# Fitting a minibinder to an arginine-rich face of a DUF1365 protein

An arginine reaches out from a beta strand of our target, a DUF1365 domain-containing protein from Alphaproteobacteria. Its charged tip can pair with an acid, while its long stem offers a resting place for a hydrocarbon side chain. Around it lie more arginines, histidines and hydrophobic patches. All structures and binding effects here come from computation, with no experimental measurements behind them.

The target: MSGDPASAILAGIVRHRRLRPFVHDLRYRVFSLLLDLDELPVLDDRLRLFAYNRRGLFAFHDRDHGPGDGRPLRGWIERVLSDAGIAEKPARIRILCFPRLLGHVFNPISVYFCLDAEGGLIAMLCEVSNTFGLRHVYLLPAEPGDSLANGFRQACDKALHVSPFIDMAMRYRFHVVMRDGRFRMLIHTDDGDGPLLVASHGALAQPLGDRAILRLLIRHPLSSWKIIAGIHWEAWRLWRKGARFRRSPPAPATEVTVAPRRQRERFDRHRGAA

The 69-residue starting binder: MLWELEKKKLKFYKEGAEKGDPDMAFMFKSKAYEAIVDVEFSDEFSEEEKKEKIKFLDEELEEIEKKNQ

The two are predicted to dock like this:
Amino acid sequence: MSGDPASAILAGIVRHRRLRPFVHDLRYRVFSLLLDLDELPVLDDRLRLFAYNRRGLFAFHDRDHGPGDGRPLRGWIERVLSDAGIAEKPARIRILCFPRLLGHVFNPISVYFCLDAEGGLIAMLCEVSNTFGLRHVYLLPAEPGDSLANGFRQACDKALHVSPFIDMAMRYRFHVVMRDGRFRMLIHTDDGDGPLLVASHGALAQPLGDRAILRLLIRHPLSSWKIIAGIHWEAWRLWRKGARFRRSPPAPATEVTVAPRRQRERFDRHRGAA
Amino acid sequence: MLWELEKKKLKFYKEGAEKGDPDMAFMFKSKAYEAIVDVEFSDEFSEEEKKEKIKFLDEELEEIEKKNQ
């Protein structure tokens, strides 16, 4: 029997600490959603304050994620996994995201947990977008025995094209734990000169329902606005500190980076199971 | 939350990070940020105690940041 709620509200803290070009440390009290993709139509029917692909106080829209084409995300995730050589189709897919609030979309990061029928982690996808519409997806395959309850660690190296004439080698390290209603996630980014950025999210889960939504809105009516304001404030502060922004192409492109399997135990895991 | 135990766990990772092990440095940061959240949400500490503990954790994080370059 699983101790995890199927869909949940995560109330907690996001911290964003950039070390270069200048130290900049932002901390917000926020809430986010952990949604089971298969549960979305049921949640839409059952809840009055949550909507799926339609207007609502809280809303989840397929078009805000992945390829942005409005199609259900499961098909896209299965294709991403298949293209990366992961033949197993997830029994369940759970997404951590920020909902639309009163029609406003702010979705800097979406994290997908692809689970097998036993609740084991097949892979994690981390979808990152900026305020200019560029999206990138990091596919992080799991090894046998990995679970959110015990903690999932993975690293991914990527050469980023910051502009047409700048290539950067970046290393991303992820650590995610979900246990006993507690969610913890850390993303640590290095470039060739050392540590660059630390992003963390820590939260307490509670079942998703109309009462929980109302309670959060009463106690924290500006939480989503604080997230929006903080991101715009950070962009403005980087500009003031002399950082330069490269303009993204107007048409969003969703690129996928696949993390390598961890090599110190390099066997074909699906063949090596006894 | 057992604060003295959390400090011992952090010390373990910190010692590895000081020796230049990037995996230990990463785990130190992960555990320190987890501890900050745990302190923030704790019912066990006064607001002054929370501020003091978070300050300690932030200083430890800054120390590791400086040593890593």

That arginine is the target's Arg184, and the binder's second helix lies across it with Glu34, Val37 and Asp38. Toward one end of this helix, Phe26 meets the target's His175 and His188. Toward the other, Phe41 meets the target's Ile13 and Leu204. The third helix supplies Asp58, which pairs with the target's Arg15 and Arg27, and Glu65, which pairs with its Arg17.

All mutations are in the binder. Each variant is built on and compared with the template, meaning the best design so far.

## F26H/V37I/Q69L

Together, these three mutations are predicted to be helpful. His26 stays against the target's Arg173, His175 and His188, giving up Phe174 and Leu186 but adding a hydrogen bond to His175 that phenylalanine cannot make. Ile37 keeps valine's contacts with the target's Arg184 and Gly202, and the terminal Leu69 grazes its Pro195, where glutamine had no steady partner.

The binder also shifts, so that Glu34 gains a salt bridge to the target's Arg184 while Asp38 loses one to its Arg182. This variant alone cannot apportion the credit. It becomes the template.

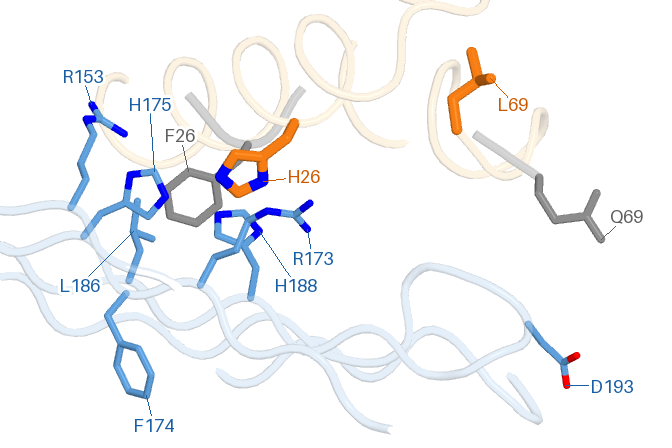
F26H and Q69L, with old side chains in gray, new ones in orange and target residues, including Arg173, His175 and His188, in blue. The close-ups each come from a single predicted structure, whose polar contacts are dashed; the text follows the consensus of the predictions, so the two can differ.

## F41I

Isoleucine at position 41 is predicted to be harmless, with no clear gain. It keeps phenylalanine's contacts with the target's Gly202, Ala203 and Leu204, but loses Gly12 and Ile13, and it rests against Arg182 without the former backbone hydrogen bond. The patch apparently does not require an aromatic ring. The template keeps Phe41.

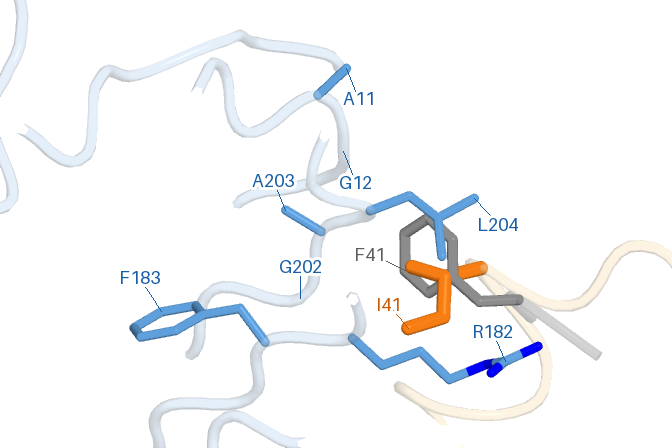
F41I beside the target's Gly12, Arg182, Gly202, Ala203 and Leu204.

## I64Y

The prediction for I64Y is strongly harmful. Neither side chain at this third-helix position has a steady partner on the target, although the binder's Asn68 does lose a hydrogen bond to the backbone of the target's Asp193. The bulky ring may disturb the binder's own packing, but the contacts leave so large an effect unexplained. Ile64 stays.

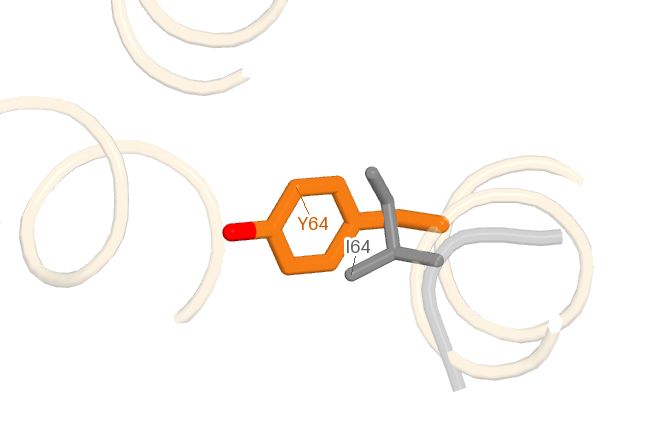
I64Y, with no target residue near enough to draw.

## E34Q

E34Q is predicted to be very harmful. In the template, Glu34 forms salt bridges with the target's Arg153 and Arg184; with glutamine, the binder can no longer be placed reliably on the target. Because the two side chains are nearly the same shape, the likely cause is the missing negative charge. The mutation is dropped.

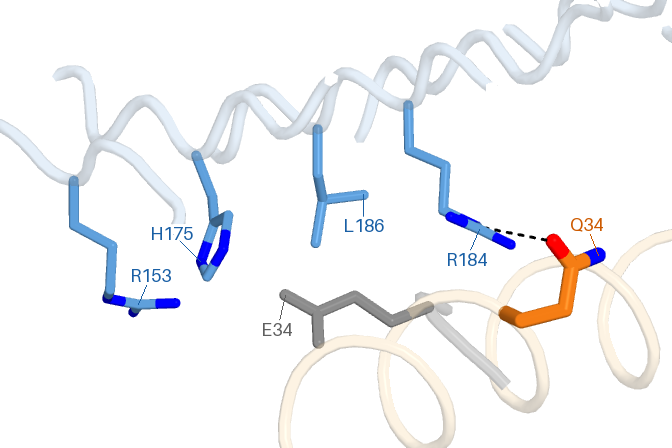
E34Q among the target's Arg153, His175, Arg184 and Leu186.

## H26F

Restoring the original phenylalanine is predicted to do a great deal of harm. It still touches the target's Arg173 and His188 and now reaches Arg153 and Phe267, but the contact and hydrogen bond with His175 disappear. The binder's Glu34 also loses its salt bridge to the target's Arg184.

This isolates one of the first three mutations and shows that histidine matters in the current template. A compact, polar ring probably suits these polar neighbors better than a purely hydrophobic one. His26 remains.

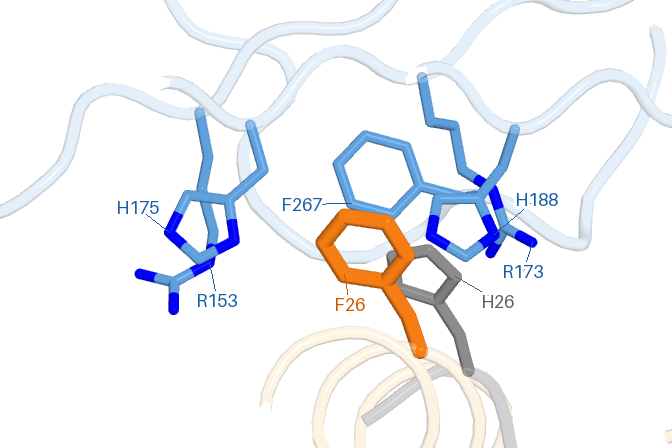
H26F with the target's Arg153, Arg173, His175, His188 and Phe267.

## E34D/I36P/L69M

This trio comes out as severely harmful in the prediction. The binder adopts a different pose, in which the shorter Asp34 pairs with the target's Arg184 but no longer with Arg153. Pro36 brushes the target's Ile13, where isoleucine had brushed Arg15, and Met69 loses the light touch on its Pro195.

Proline tends to disrupt helices, making it a natural suspect, but the three effects cannot be separated. None of the mutations is kept.

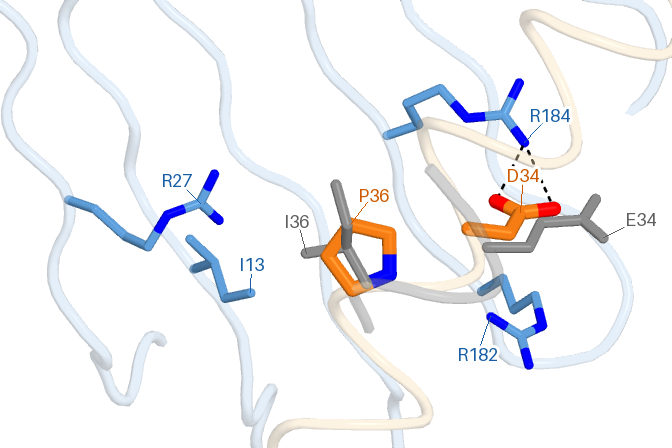
E34D and I36P near the target's Ile13, Arg27, Arg182 and Arg184, with the old binder overlaid on the new pose.

## Y33M

Methionine at position 33 is predicted to be highly harmful. Tyr33 spans the target's Arg15, Leu186, His188 and Val198, whereas methionine retains only Leu186. The pose shifts, and salt bridges break between the binder's Glu34 and the target's Arg184, and between the binder's Asp58 and the target's Arg27.

A broad, rigid ring can cover both hydrophobic side chains and an arginine, which a narrow, flexible chain seems unable to match. Tyr33 stays.

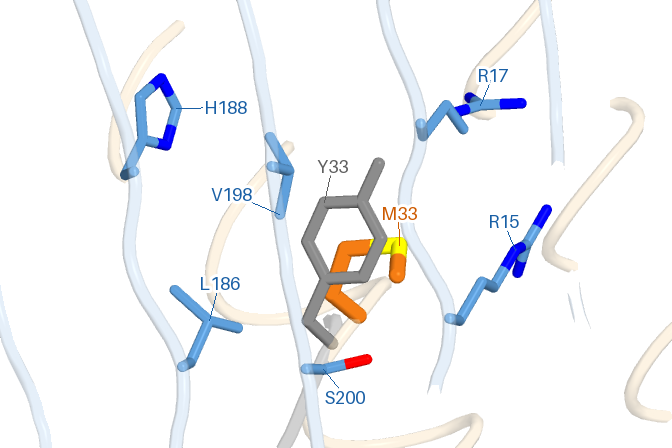
Y33M over the target's Arg15, Arg17, Leu186, His188, Val198 and Ser200.

## F41L

Leucine at position 41 is predicted to be helpful. Like isoleucine, it lets go of the target's Gly12 and Ile13 and holds on to Gly202, Ala203 and Leu204. Unlike isoleucine, it preserves the backbone hydrogen bond to Arg182. The binder's Tyr33 also gains contact with the target's Arg17.

Leucine may combine a compact fit with a backbone geometry that beta-branched isoleucine finds harder to adopt. This variant is the new template.

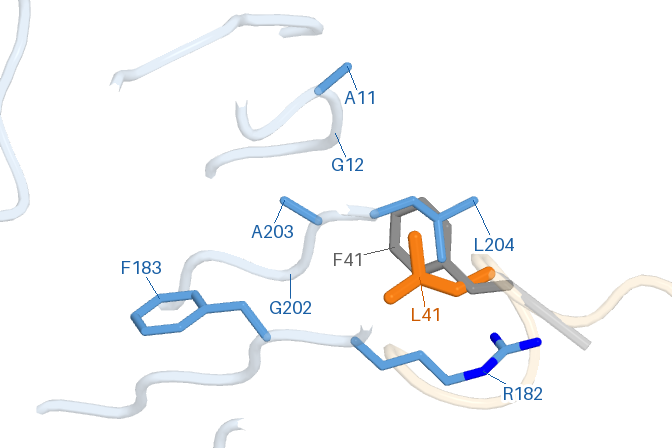
F41L next to the target's Arg182, Gly202, Ala203 and Leu204.

## E40Q

Removing this charge is predicted to be harmless. Gln40 lies against the target's Ile13 just as Glu40 does. In contrast to Glu34, this glutamate has no salt bridge in the current template, which may be why an amide serves equally well. With nothing gained, Glu40 is retained.

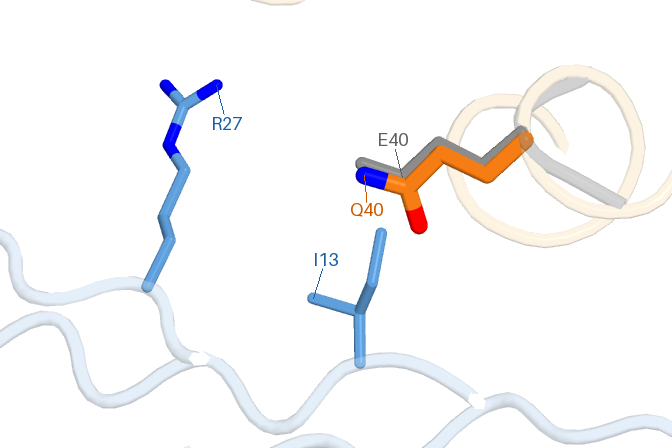
E40Q by the target's Ile13 and Arg27.

## K29R/E40R/L41I

In combination, these mutations are predicted to be very harmful. The template's Lys29 skims the target's His188 and Pro195, Glu40 touches its Ile13, and Leu41 sits by its Leu204. The variant yields no trustworthy complex with which to compare them.

Arg40 would bring positive charge toward the target's arginines, and Ile41 gives up the favored leucine. Either could contribute, but no single cause is established. The template is unchanged.

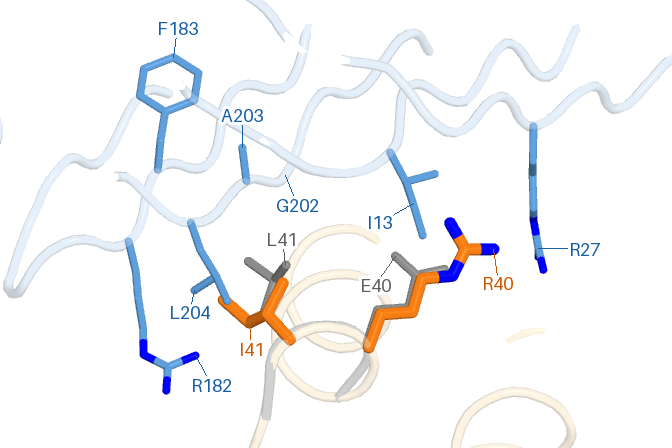
L41I and E40R near the target's Ile13, Arg27, Arg182 and Leu204, with the variant overlaid on the earlier design's pose.

## L69E

A glutamate at the binder's C terminus is predicted to be harmful. It loses leucine's slight contact with the target's Pro195 and finds no steady replacement, and a new hydrogen bond from the binder's His26 to the target's Arg173 does not compensate. A hydrophobic residue may suit the proline ring better, though so faint a contact is thin evidence. Leu69 stays.

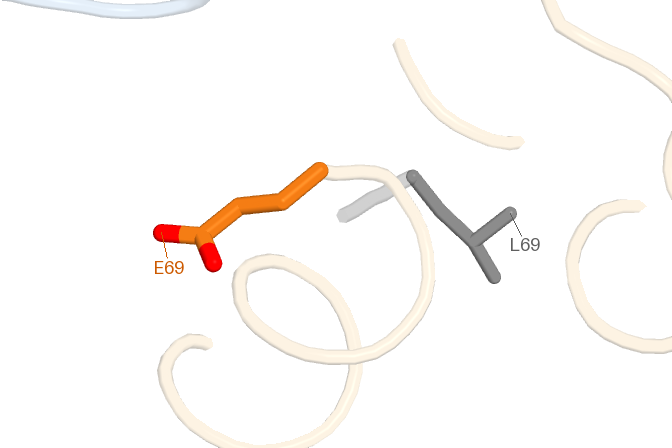
L69E, with the old binder overlaid on the new pose and no target residue close enough to show.

## M27Q

The calculation finds M27Q harmless. Met27 only grazes the target's Arg153, and glutamine has no lasting contact, suggesting a peripheral position. Hydrogen bonds appear from the binder's His26 and Ser30 to the target's Arg173 and His188, respectively, without a net benefit. Met27 is kept.

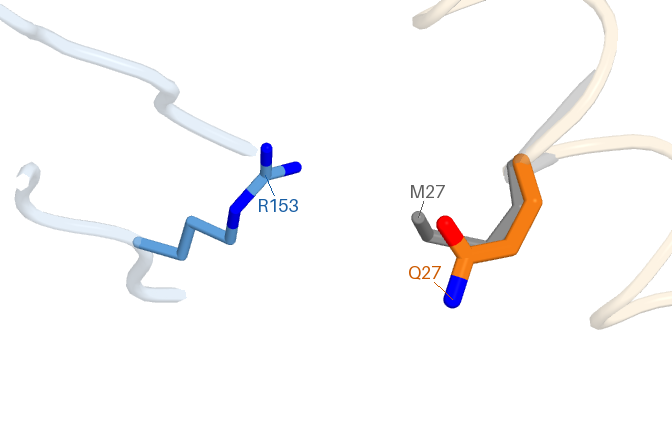
M27Q near the target's Arg153.

## K29R

On its own, K29R is predicted to be helpful. Lysine's glancing contacts with the target's His188 and Pro195 give way to firmer packing against Pro195. Arginine's longer reach and flat end plausibly make a better cover for the proline ring.

The same mutation was part of a harmful trio, a reminder that a combination can conceal a useful change. Arg29 joins the template.

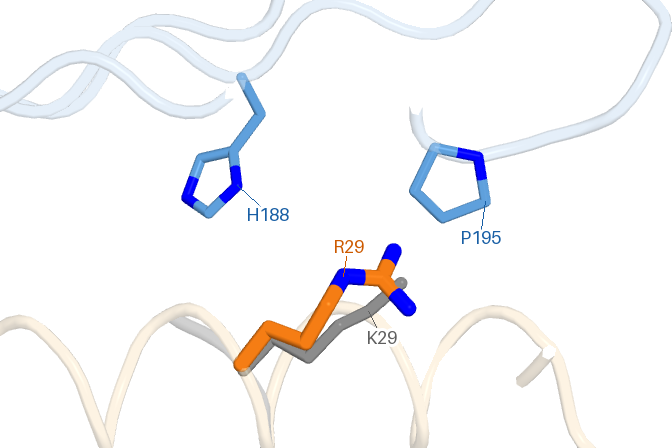
K29R beside the target's His188 and Pro195.

## K31Y

Tyrosine here is predicted to be harmless, but no better. It removes a positive charge from near the target's Arg153 and lightly touches both Arg153 and Arg271, while the binder's Ser30 gains a hydrogen bond to Arg153. The apparent repulsion probably costs little, perhaps because lysine can bend away. Lys31 remains.

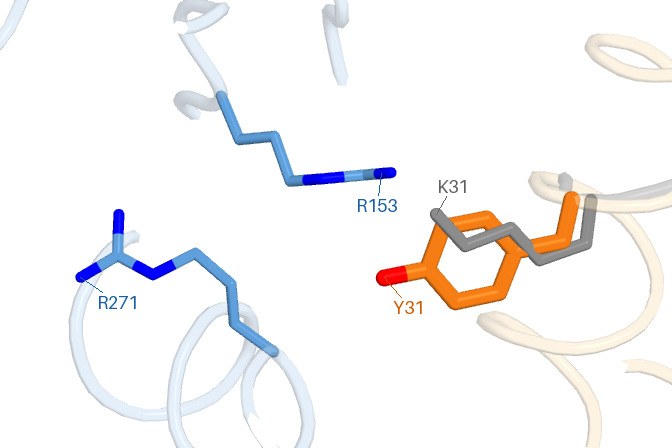
K31Y with the target's Arg153 and Arg271.

## H26D

Aspartate at position 26 is predicted to be harmful. It gains a salt bridge to the target's Arg173 but loses histidine's contact with His188. The binder's Arg29 also ends up near the like-charged Arg173, and its Tyr33 trades the target's Arg15 for His188.

His26 no longer hydrogen-bonds to the target's His175 in this template, so that bond cannot be the whole story. Taken with H26F, the result suggests that the site favors ring shape and polarity together. His26 is retained.

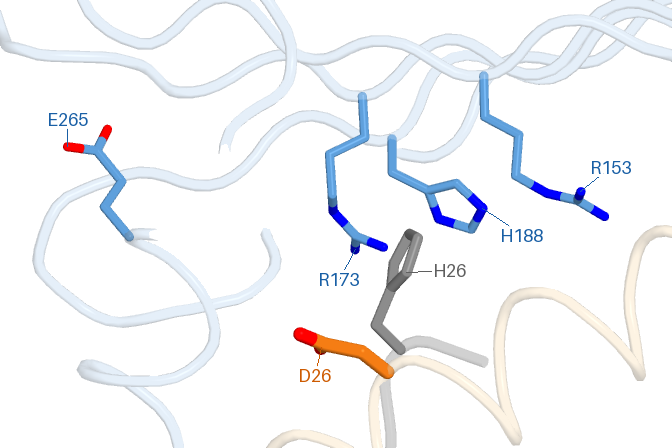
H26D among the target's Arg153, Arg173, His188 and Glu265.

## L41M/D58T/E62L

The predicted effect of these three mutations is harmful. Met41 adds the target's Gly12 and Ile13 to leucine's contacts but loses the backbone hydrogen bond to Arg182. Thr58 surrenders the salt bridges to the target's Arg15 and Arg27 and merely brushes Arg17. Leu62 keeps glutamate's faint contact with that arginine and adds one with Val23.

The binder's Glu40 picks up a salt bridge to the target's Arg15, yet the design still falls behind. Losing Asp58 is a plausible cause, though it is not tested alone. The template stands.

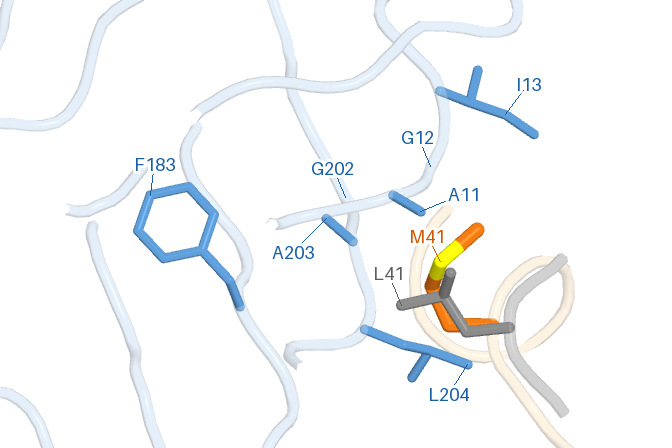
L41M against the target's Gly12, Ile13, Gly202, Ala203 and Leu204.

## D38E

Lengthening this acid is predicted to be harmless. Glu38 preserves the salt bridge to the target's Arg184 and adds some packing against it, with no clear advantage. Either length seems able to reach the flexible arginine, and Asp38 stays.

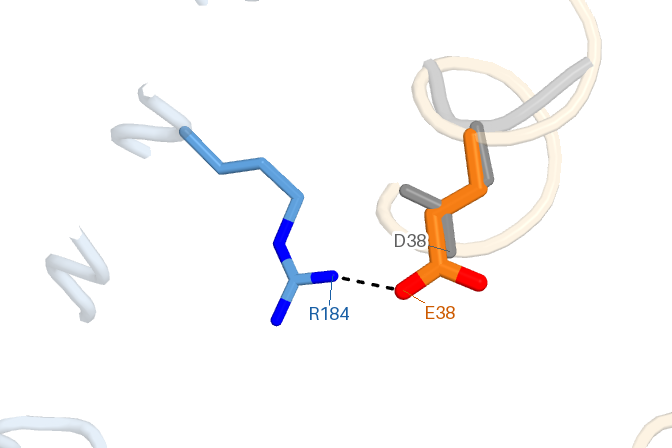
D38E beside the target's Arg184.

## What this target asks of a binder

The best design is the template established by K29R, carrying F26H/K29R/V37I/F41L/Q69L. It is predicted to bind far better than the starting design, with a confidently modelled interface.

Its sequence: MLWELEKKKLKFYKEGAEKGDPDMAHMFRSKAYEAIIDVELSDEFSEEEKKEKIKFLDEELEEIEKKNL

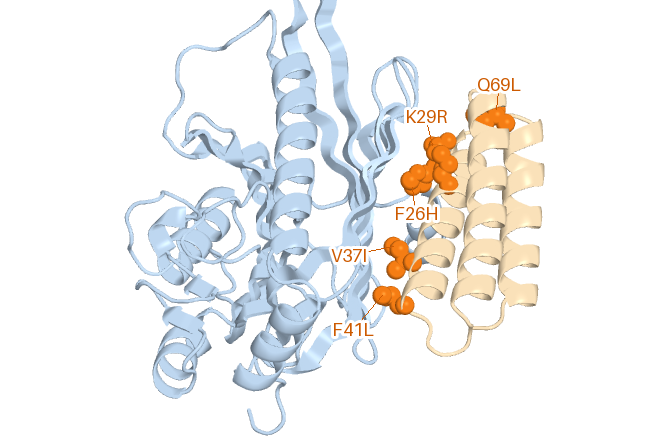
The final complex, with the target in pale blue, the binder in pale orange and side chains that differ from the start as orange spheres.

The predictions favor a second helix anchored by a broad aromatic ring at position 33, over the target's Leu186 and Val198, and by glutamate at 34, between its Arg153 and Arg184. They prefer histidine at 26 beside the target's Arg173 and His188, arginine at 29 against its Pro195, and leucine at 41 by its Gly202, Ala203 and Leu204.

Either acid serves at binder position 38, and positions 27, 31 and 40 tolerate the single substitutions tried. Leucine is preferred to glutamate at 69. The binder's Ile37, Asp58 and Glu65 all engage target arginines, although their individual contributions remain untested.

The predictions argue against neutralizing the binder's Glu34, replacing its Tyr33 with a slender chain, or putting tyrosine at 64. Proline at 36, arginine at 40 and removal of Asp58 deserve caution, though each appears only in combination. Even on this arginine-rich face, added acid is no guarantee of better predicted binding: the favored design places its charges where they can pair and covers the surface between them with rings and hydrophobic side chains.